# Designing a Minibinder Against a Muconolactone Isomerase Domain

## The target and its site

Our target is a muconolactone isomerase domain-containing protein from Bacteroidota, and the sequence we use may be one domain of it.

Target sequence: MKRVQVNIINYLNKITNLQELMPKEFAVVGQWKEQGILEHLYVKDDNTGAFLVFKDTDEARVKELISTLPMFKYFDNVVYSSTEMQF

The site combines several surfaces. Target helices supply Leu12, Leu18, Gln19, Glu20, Met22, Pro23, Lys24, Phe26, Ala27, Gly30, Gln31 and Glu34. Strands add Leu41 and Val43, and loops bring Lys44, Asp45, Asn47 and Gly49. So there is a greasy centre with polar and charged groups around it.

The binder is a 65-residue minibinder that meets this site with two helices.

Starting design: SLWIELFRAAQPLYDRYMRALREAAESGELDPDVEEELERGFEEAARRELNEILERDRRRRRRQQ

Predicted complex (target, then binder):
């Protein structure tokens, strides 16, 4: 079963108006979860962003989705990995 | 971490918002205006909670300097 893994590098100190943007971002990723395309979201312990797992889709579609996030312009880096789930 | 605190604060507000959307949809009352009102309510409540966390964090950092 195919998955797209997304590692978002995002430093809090670079984001202005975080209290305005975070709820909007949360709503977008929440919609992806309700639609079933986002399987998991992990907030990294070291304050460097998040790791997401998408299912039933491909890397091109995931890049489109990630680019719509309200905080996208503040992301330091985004690494996409197309994977095949083994277990 | 501060990201985890922010996420944890927003989660129950989001859950409440999603419950309201589902209830409106199930009763046939969900239209674009209701969706917008519920979304705005979530965003405003979350903004308030997150601002309190951010203000507390800023005060703590100033005292450590």
């Amino acid at each position: 079963m195919k998955r797209v893994q997304v590692n978002i590098i995002n430093y809090l100190n670079k984001i202005t108006n975080l209290q305005e943007l975070m709820p909007k971002e949360f709503a977008v990723v929440g919609q992806w979860k309700e639609q079933g395309i986002l399987e998991h979201l992990y907030v990294k312990d070291d304050n460097t962003g998040a790791f997401l797992v998408f299912k039933d889709t491909d890397e091109a579609r995931v890049k489109e989705l990630i680019s719509t996030l309200p905080m996208f312009k503040y992301f330091d880096n985004v690494v996409y990995s197309s994977t095949e789930m083994q277990f | 971490s501060l990201w985890i605190e922010l996420f944890r604060a927003a989660q129950p507000l989001y859950d409440r918002y999603m419950r309201a959307l589902r209830e409106a949809a199930e009763s046939g009352e969900l239209d674009p205006d209701v969706e917008e009102e519920l979304e705005r309510g979530f965003e405003e409540a979350a903004r308030r909670e997150l601002n309190e966390i951010l203000e507390r964090d800023r005060r703590r950092r100033r005292r450590q300097q």

In the starting design, binder helix 1 runs from the Asn47 loop, past Leu12 and Phe26, towards Glu34. Binder helix 2 covers Pro23, Gln19 and Leu18. Every structure and every outcome here is computed, not measured, so each effect on binding is a prediction. Each design below is compared with the incumbent, the best design so far.

## L54F

The first substitution is L54F, late in binder helix 2, and with it the modelled interface deteriorates sharply. In the incumbent, Leu54 rests against the target's Leu18 and Gln19. With Phe54, the model finds no dependable placement, so there are no new contacts to read. Phenylalanine is bulkier and flatter than leucine, and perhaps this spot has no room for it. The incumbent keeps Leu54.

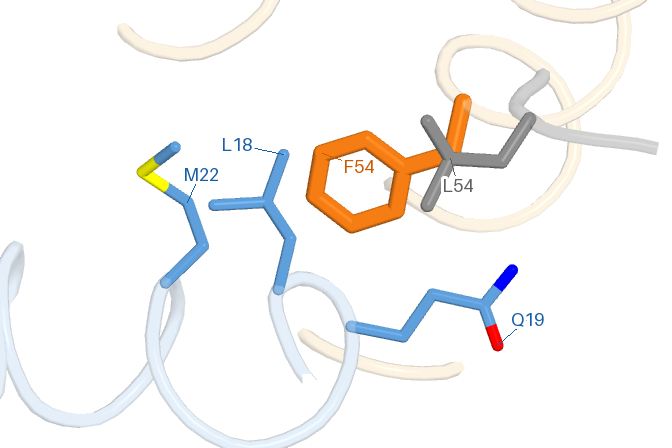
Close-up of L54F, with the old side chain gray, the new one orange, and the target's Leu18, Gln19 and Met22 blue. Here and below, any dashes link polar atoms that lie close in one sampled model; the text follows the consensus of the predictions, so the two can differ.

## W3L

Next comes W3L, at the start of binder helix 1. The modelled interface improves, and Leu3 is carried forward. Trp3 touches the target's Leu12, Ile15, Leu18, Met22, Asn47 and Met71, and its side chain hydrogen-bonds to the backbone of Asn10. Leu3 gives up that bond and several contacts, but lies against Leu12, Val43, Asn47 and Gly49. The backbone hydrogen bond from position 3 to Asn47 survives, while the neighbouring Leu2 loses its contact with Leu12. A plausible reading is that a compact, nonpolar side chain fits this corner better than a large ring.

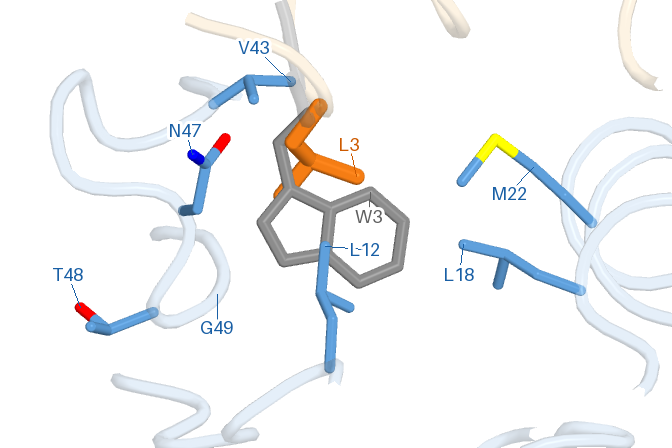
Close-up of W3L with the target's Leu12, Leu18, Met22, Val43, Asn47, Thr48 and Gly49.

## Q11H

Q11H falls in the middle of binder helix 1, and the modelled interface deteriorates severely. Gln11 lies against the target's Phe26. Once histidine replaces it, the prediction no longer settles on a trustworthy pose. Histidine is an aromatic that could in principle suit Phe26, so the contacts do not explain this loss. Gln11 stays.

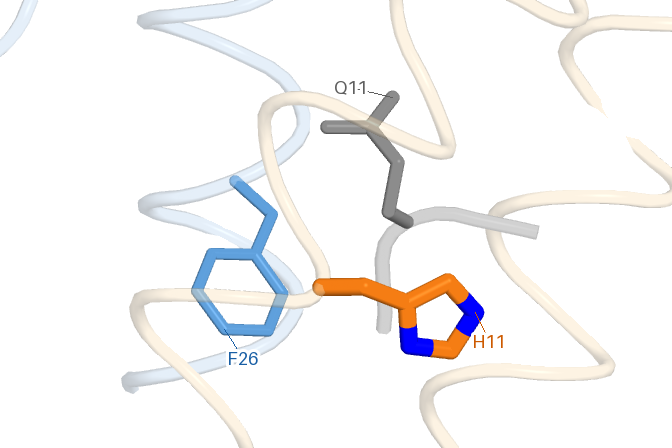
Close-up of Q11H with the target's Phe26.

## L2V

L2V sits at the first turn of binder helix 1, and here the modelled interface holds level. Leu2 reaches the target through its backbone, which hydrogen-bonds to Asn47, and Val2 makes the same bond. Both side chains are aliphatic, which may be why the exchange costs so little. With no gain to show, the substitution is not adopted.

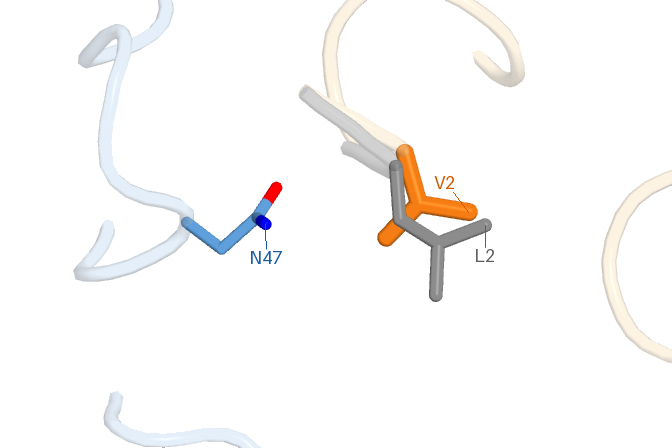
Close-up of L2V with the target's Asn47.

## L2A

The same position now takes alanine, L2A, and the modelled interface deteriorates heavily. The backbone hydrogen bond to Asn47 is still there, so that bond cannot account for the drop. What disappears is a contact further along the helix, between the binder's Leu6 and the target's Leu18. Valine is tolerated here and alanine is not, so the likelier issue is side-chain size: alanine may be too small to hold this end of the helix in place. Leu2 remains.

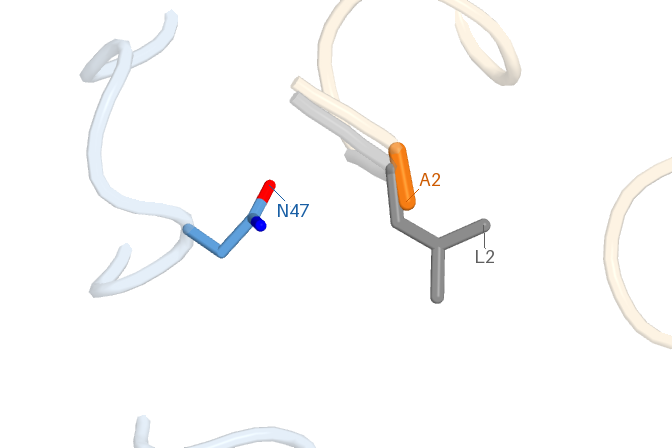
Close-up of L2A with the target's Asn47.

## L2F, Y14R, E43P and R47Q

This design makes four substitutions at once: L2F and Y14R in binder helix 1, E43P and R47Q in binder helix 2. The modelled interface deteriorates drastically, with no reliable pose. In the incumbent, Tyr14 covers the target's Phe26, Ala27 and Gly30 and hydrogen-bonds to the backbone of Gln31. Glu43 forms a salt bridge with Lys24, and Arg47 forms one with Glu20 while also touching Gln19. Proline tends to disrupt a helix, which makes E43P a reasonable suspect, but nothing here separates the four. None is kept.

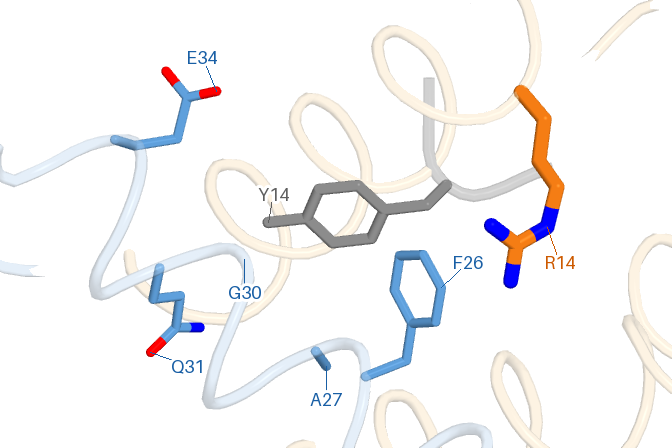
Close-up of Y14R, laid onto the earlier design's pose, with the target's Phe26, Ala27, Gly30, Gln31 and Glu34.

## F42M

F42M changes a residue near the start of the contact stretch of binder helix 2, and the modelled interface deteriorates by a wide margin. Phe42 lies against the target's Pro23. Met42 leaves the model without a confident placement. Methionine is also nonpolar, so greasiness alone does not seem to be enough; the flat aromatic ring may be what suits the proline. Phe42 stays in the incumbent.

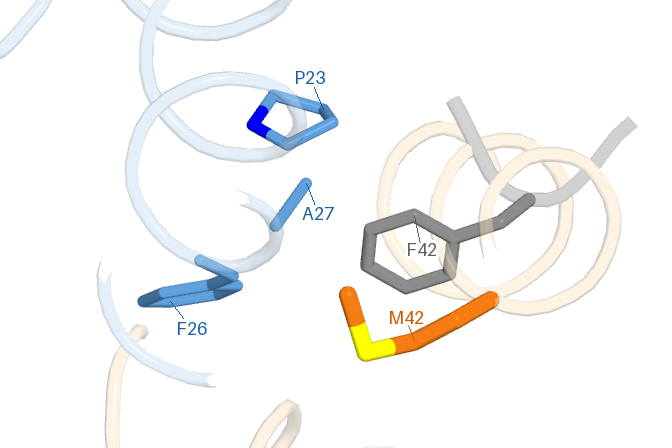
Close-up of F42M with the target's Pro23, Phe26 and Ala27.

## A10W

With A10W, a small residue in binder helix 1 becomes the largest one available, and the modelled interface deteriorates greatly. This is an instructive case, because the new side chain makes more contacts. Ala10 touches only the target's Phe26, whereas Trp10 reaches Met22, Pro23 and Phe26. Elsewhere, Tyr17 gains a hydrogen bond to Gln31, Asn51 gains one to Gln19, and Phe42 meets Ala27. Against that, Leu3 loses Gly49, Ile4 loses Val43 and Leu6 loses Leu18. The bulk of tryptophan probably shifts the helix away from its other partners. Ala10 is retained.

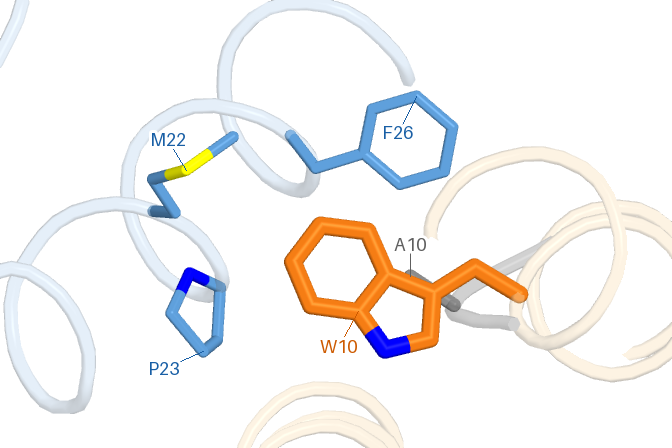
Close-up of A10W with the target's Met22, Pro23 and Phe26.

## S1Q

S1Q alters the loop residue that opens the binder, and the modelled interface deteriorates, though less dramatically. Ser1 rests against the target's Asp45, and its side chain hydrogen-bonds to Asn47. Gln1 loses the Asp45 contact and reaches Asn47 through its backbone instead. The longer side chain may simply fit less neatly beside this loop. Ser1 stays.

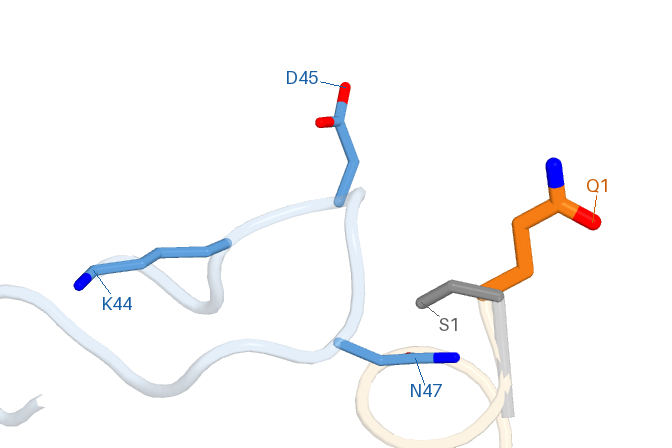
Close-up of S1Q with the target's Lys44, Asp45 and Asn47.

## L3D, F7M, Y14F and A46I

Four substitutions arrive together again: L3D, F7M and Y14F in binder helix 1, and A46I in binder helix 2. The modelled interface deteriorates profoundly, and no pose can be trusted. Before the change, Leu3 sits among the target's Leu12, Val43, Asn47 and Gly49. Phe7 fills the space by Met22, Phe26, Leu41 and Val43, Tyr14 covers Phe26, Ala27 and Gly30, and Ala46 touches Pro23. A charged aspartate beside Leu12 and Val43 looks unfavourable, but the blame cannot be assigned to any one change. All four are dropped.

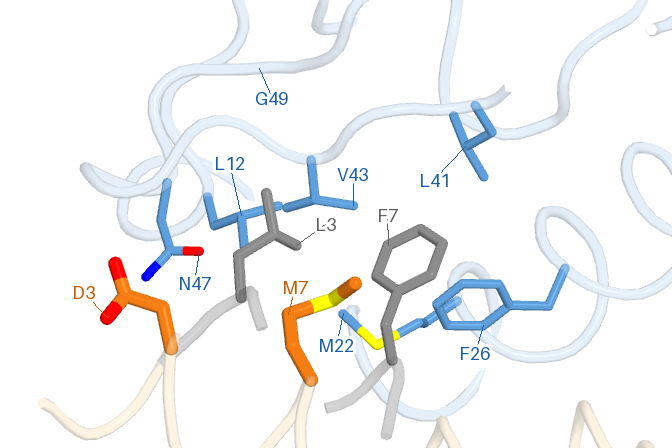
Close-up of F7M and L3D with the target's Leu12, Met22, Phe26, Leu41, Val43, Asn47 and Gly49.

## E43L

E43L replaces a charged residue in binder helix 2 with a greasy one. The modelled interface improves, and Leu43 joins the incumbent. Glu43 holds a salt bridge with the target's Lys24. Leu43 gives that up and lies against Pro23 and Lys24 instead. The salt bridge between the binder's Arg47 and the target's Glu20 also vanishes, yet the balance is still favourable. Presumably a nonpolar side chain beside Pro23 is worth more here than the charge pair.

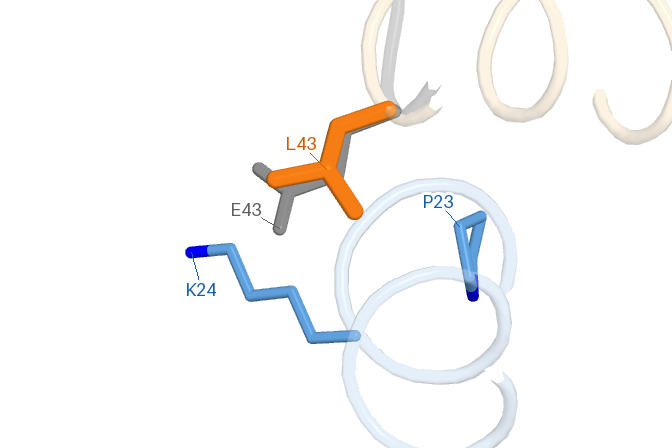
Close-up of E43L with the target's Pro23 and Lys24.

## A46V

A46V adds a little bulk in the middle of binder helix 2, and the modelled interface deteriorates markedly. Val46 still touches the target's Pro23, just as Ala46 does. The losses are around it: Leu6 and Leu54 both come away from Leu18, and Leu50 from Gln19. It seems that even a modest increase in size crowds the helix where it meets Pro23. Ala46 is kept.

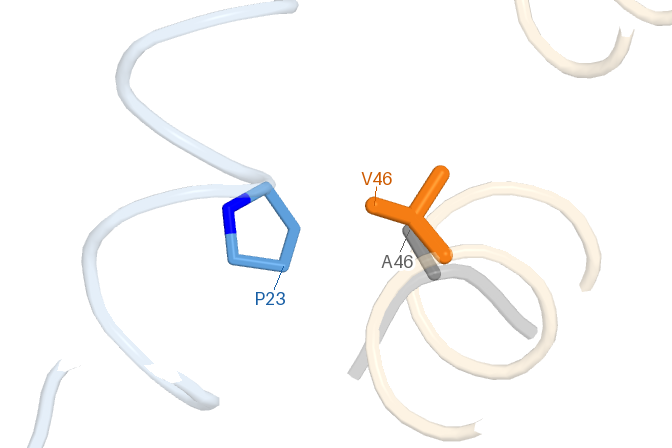
Close-up of A46V with the target's Pro23.

## Y14H

Y14H returns to binder helix 1, and the modelled interface deteriorates to a moderate degree. Tyr14 covers the target's Phe26, Ala27 and Gly30, with side-chain hydrogen bonds to the backbones of Gly30 and Gln31. His14 keeps Phe26 and Gly30 but loses Ala27 and both bonds. New salt bridges appear, Arg22 with Glu34 and Arg47 with Glu20, and Phe42 meets Ala27, while Leu6 loses Leu18 and Leu50 loses Gln19. Histidine is smaller and more polar than tyrosine, so it probably covers this greasy patch less well. Tyr14 stays.

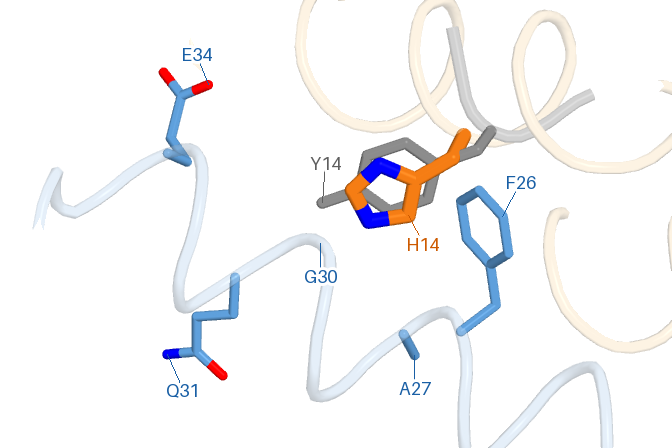
Close-up of Y14H with the target's Phe26, Ala27, Gly30, Gln31 and Glu34.

## F7Y, Q11H, E39Y and L50I

This design combines F7Y and Q11H in binder helix 1 with E39Y and L50I in binder helix 2. The modelled interface improves, and all four are carried forward. Tyr7 keeps Met22 and Phe26 and the strand residue Val43, but not Leu41. His11 lies against Phe26, as Gln11 does. Tyr39 only grazes Lys24 and Ala27, where Glu39 has no steady contact. Ile50 holds the same three partners as Leu50: Gln19, Met22 and Pro23.

Elsewhere, Arg47 regains its salt bridge with Glu20, while Leu3 loses Met22, and Asn51 and Leu54 lose Gln19. Q11H fails on its own in an earlier background, yet is accepted here in company. The contacts do not show which change brings the gain.

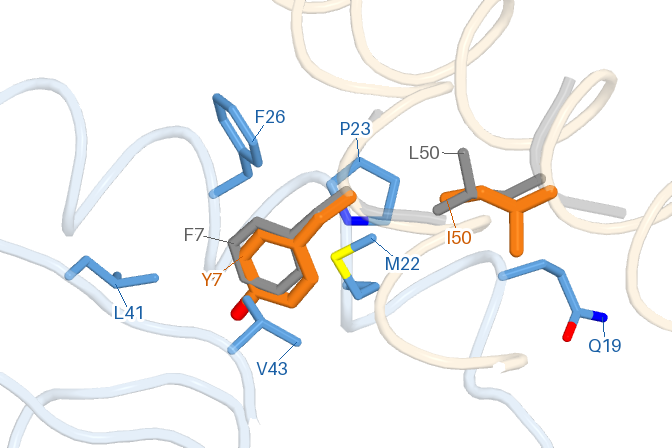
Close-up of F7Y and L50I with the target's Gln19, Met22, Pro23, Phe26, Leu41 and Val43.

## L6V, Y14F, L43I and L54V

The next four are L6V and Y14F in binder helix 1, with L43I and L54V in binder helix 2. Overall, the modelled interface stays about where it is. Phe14 keeps Phe26, Ala27 and Gly30, Ile43 keeps Pro23 and Lys24, and Val54 keeps Leu18. Val6 settles against Met22, where Leu6 only skims Leu18 and Met22.

Leu2 gains Leu18, and Phe42 gains Phe26 and Ala27, but Ser1 loses Asp45, Leu3 loses Gly49, and Arg47 loses its salt bridge with Glu20. These are exchanges between similar nonpolar or aromatic side chains, which may explain the even result. The incumbent is unchanged.

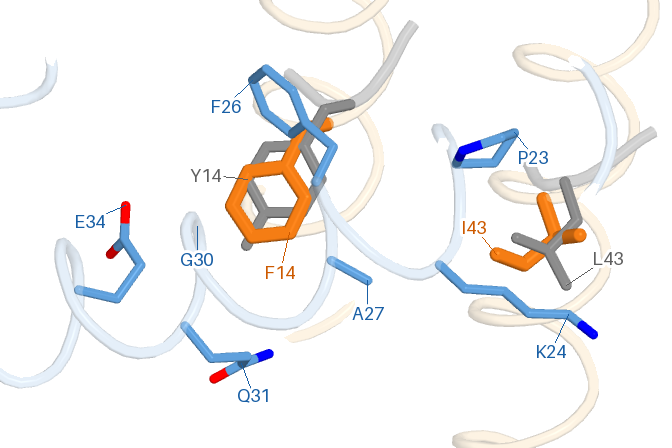
Close-up of Y14F and L43I with the target's Pro23, Lys24, Phe26, Ala27, Gly30, Gln31 and Glu34.

## E36D

E36D shortens an acidic side chain in binder helix 2, and the modelled interface is essentially unaffected. Neither Glu36 nor Asp36 has a steady contact with the target, and the charge is the same. There is little here for the interface to notice, and Glu36 stays.

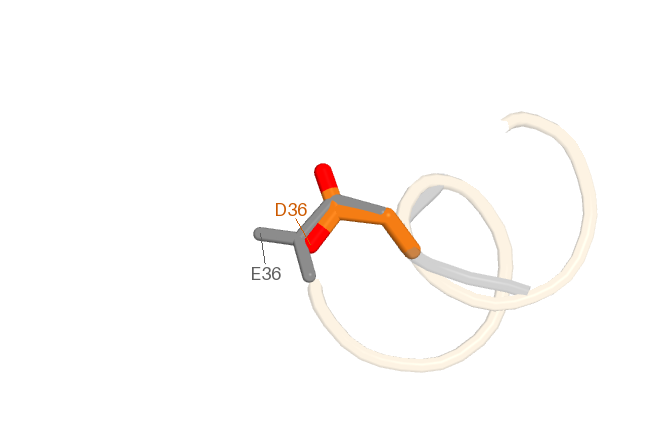
Close-up of E36D, where no target residue is close enough to be drawn.

## I4V

I4V trims a residue in the first turns of binder helix 1, and the modelled interface neither gains nor loses appreciably. Ile4 touches the target's Val43 and Asp45; Val4 keeps Val43 alone. Arg47's salt bridge with Glu20 drops out as well. Since valine is still a branched, nonpolar partner for Val43, that contact may be the one that counts. The incumbent keeps Ile4.

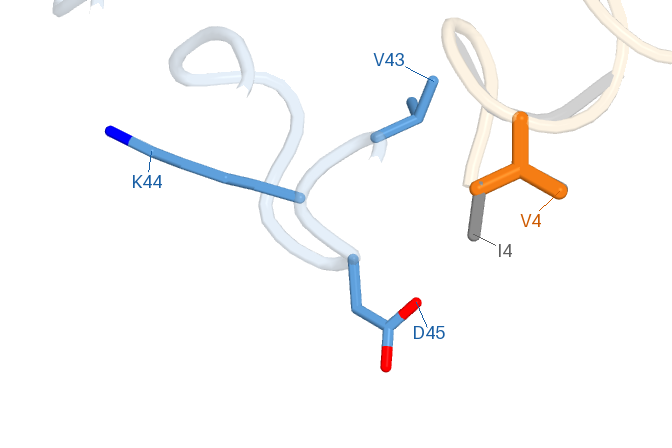
Close-up of I4V with the target's Val43, Lys44 and Asp45.

## L21K

L21K puts a positive charge in place of a greasy side chain late in binder helix 1, and the modelled interface shows no clear change. Position 21 has no steady contact with the target before or after, which fits the flat result. Leu21 remains.

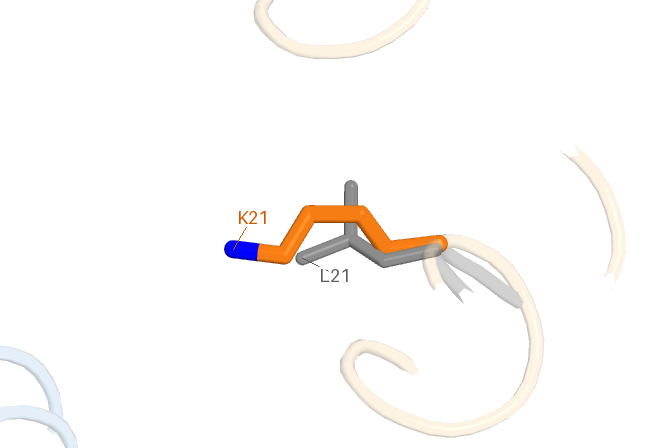
Close-up of L21K, where no target residue is close enough to be drawn.

## The design that stands

The best design overall is the one that brings in F7Y, Q11H, E39Y and L50I on top of W3L and E43L. Its modelled interface is far better than that of the starting design.

Final design: SLLIELYRAAHPLYDRYMRALREAAESGELDPDVEEELYRGFLEAARREINEILERDRRRRRRQQ

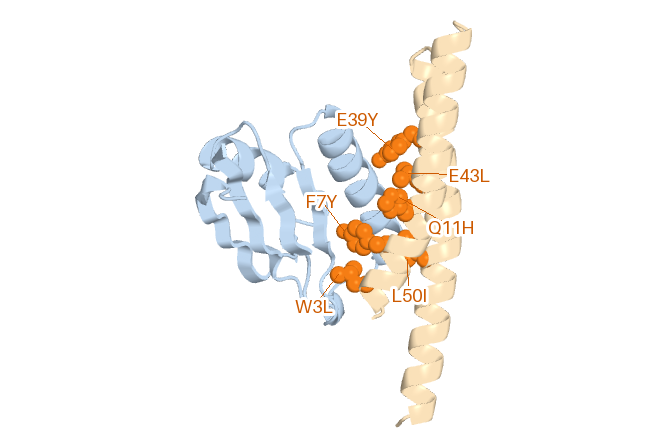
The whole final complex, with the target pale blue, the binder pale orange, and the side chains that differ from the start as orange spheres.

## What this target wants from a binder

The predictions favor a greasy core with tight limits on size. At position 3, they favor compact leucine over tryptophan beside Leu12 and Val43; aspartate appears only in a failed combination. Position 2 accepts leucine or valine but not alanine. Position 4 does equally well with isoleucine or valine against Val43.

Around Phe26, position 10 should stay small, since tryptophan is costly there. Position 14 favors a large aromatic: histidine is worse than tyrosine, while phenylalanine holds level in one combination and sits in a failed one in another. Position 7 carries an aromatic in every successful design, though tyrosine's own contribution is not isolated. Histidine at position 11 depends on its background.

Over Pro23, the predictions favor phenylalanine at 42, a nonpolar leucine at 43 and alanine at 46, where valine already hurts. Leucine or isoleucine serves at 50. By Leu18, position 54 favors an aliphatic side chain and rejects phenylalanine.

At the edges, Ser1 suits the Asp45 and Asn47 loop better than glutamine does. The salt bridge from Arg47 to Glu20 comes and goes without tracking the outcome, so it looks secondary. Above all, the predictions warn against counting contacts: a bulky side chain can gain its own and still cost the binder its fit elsewhere.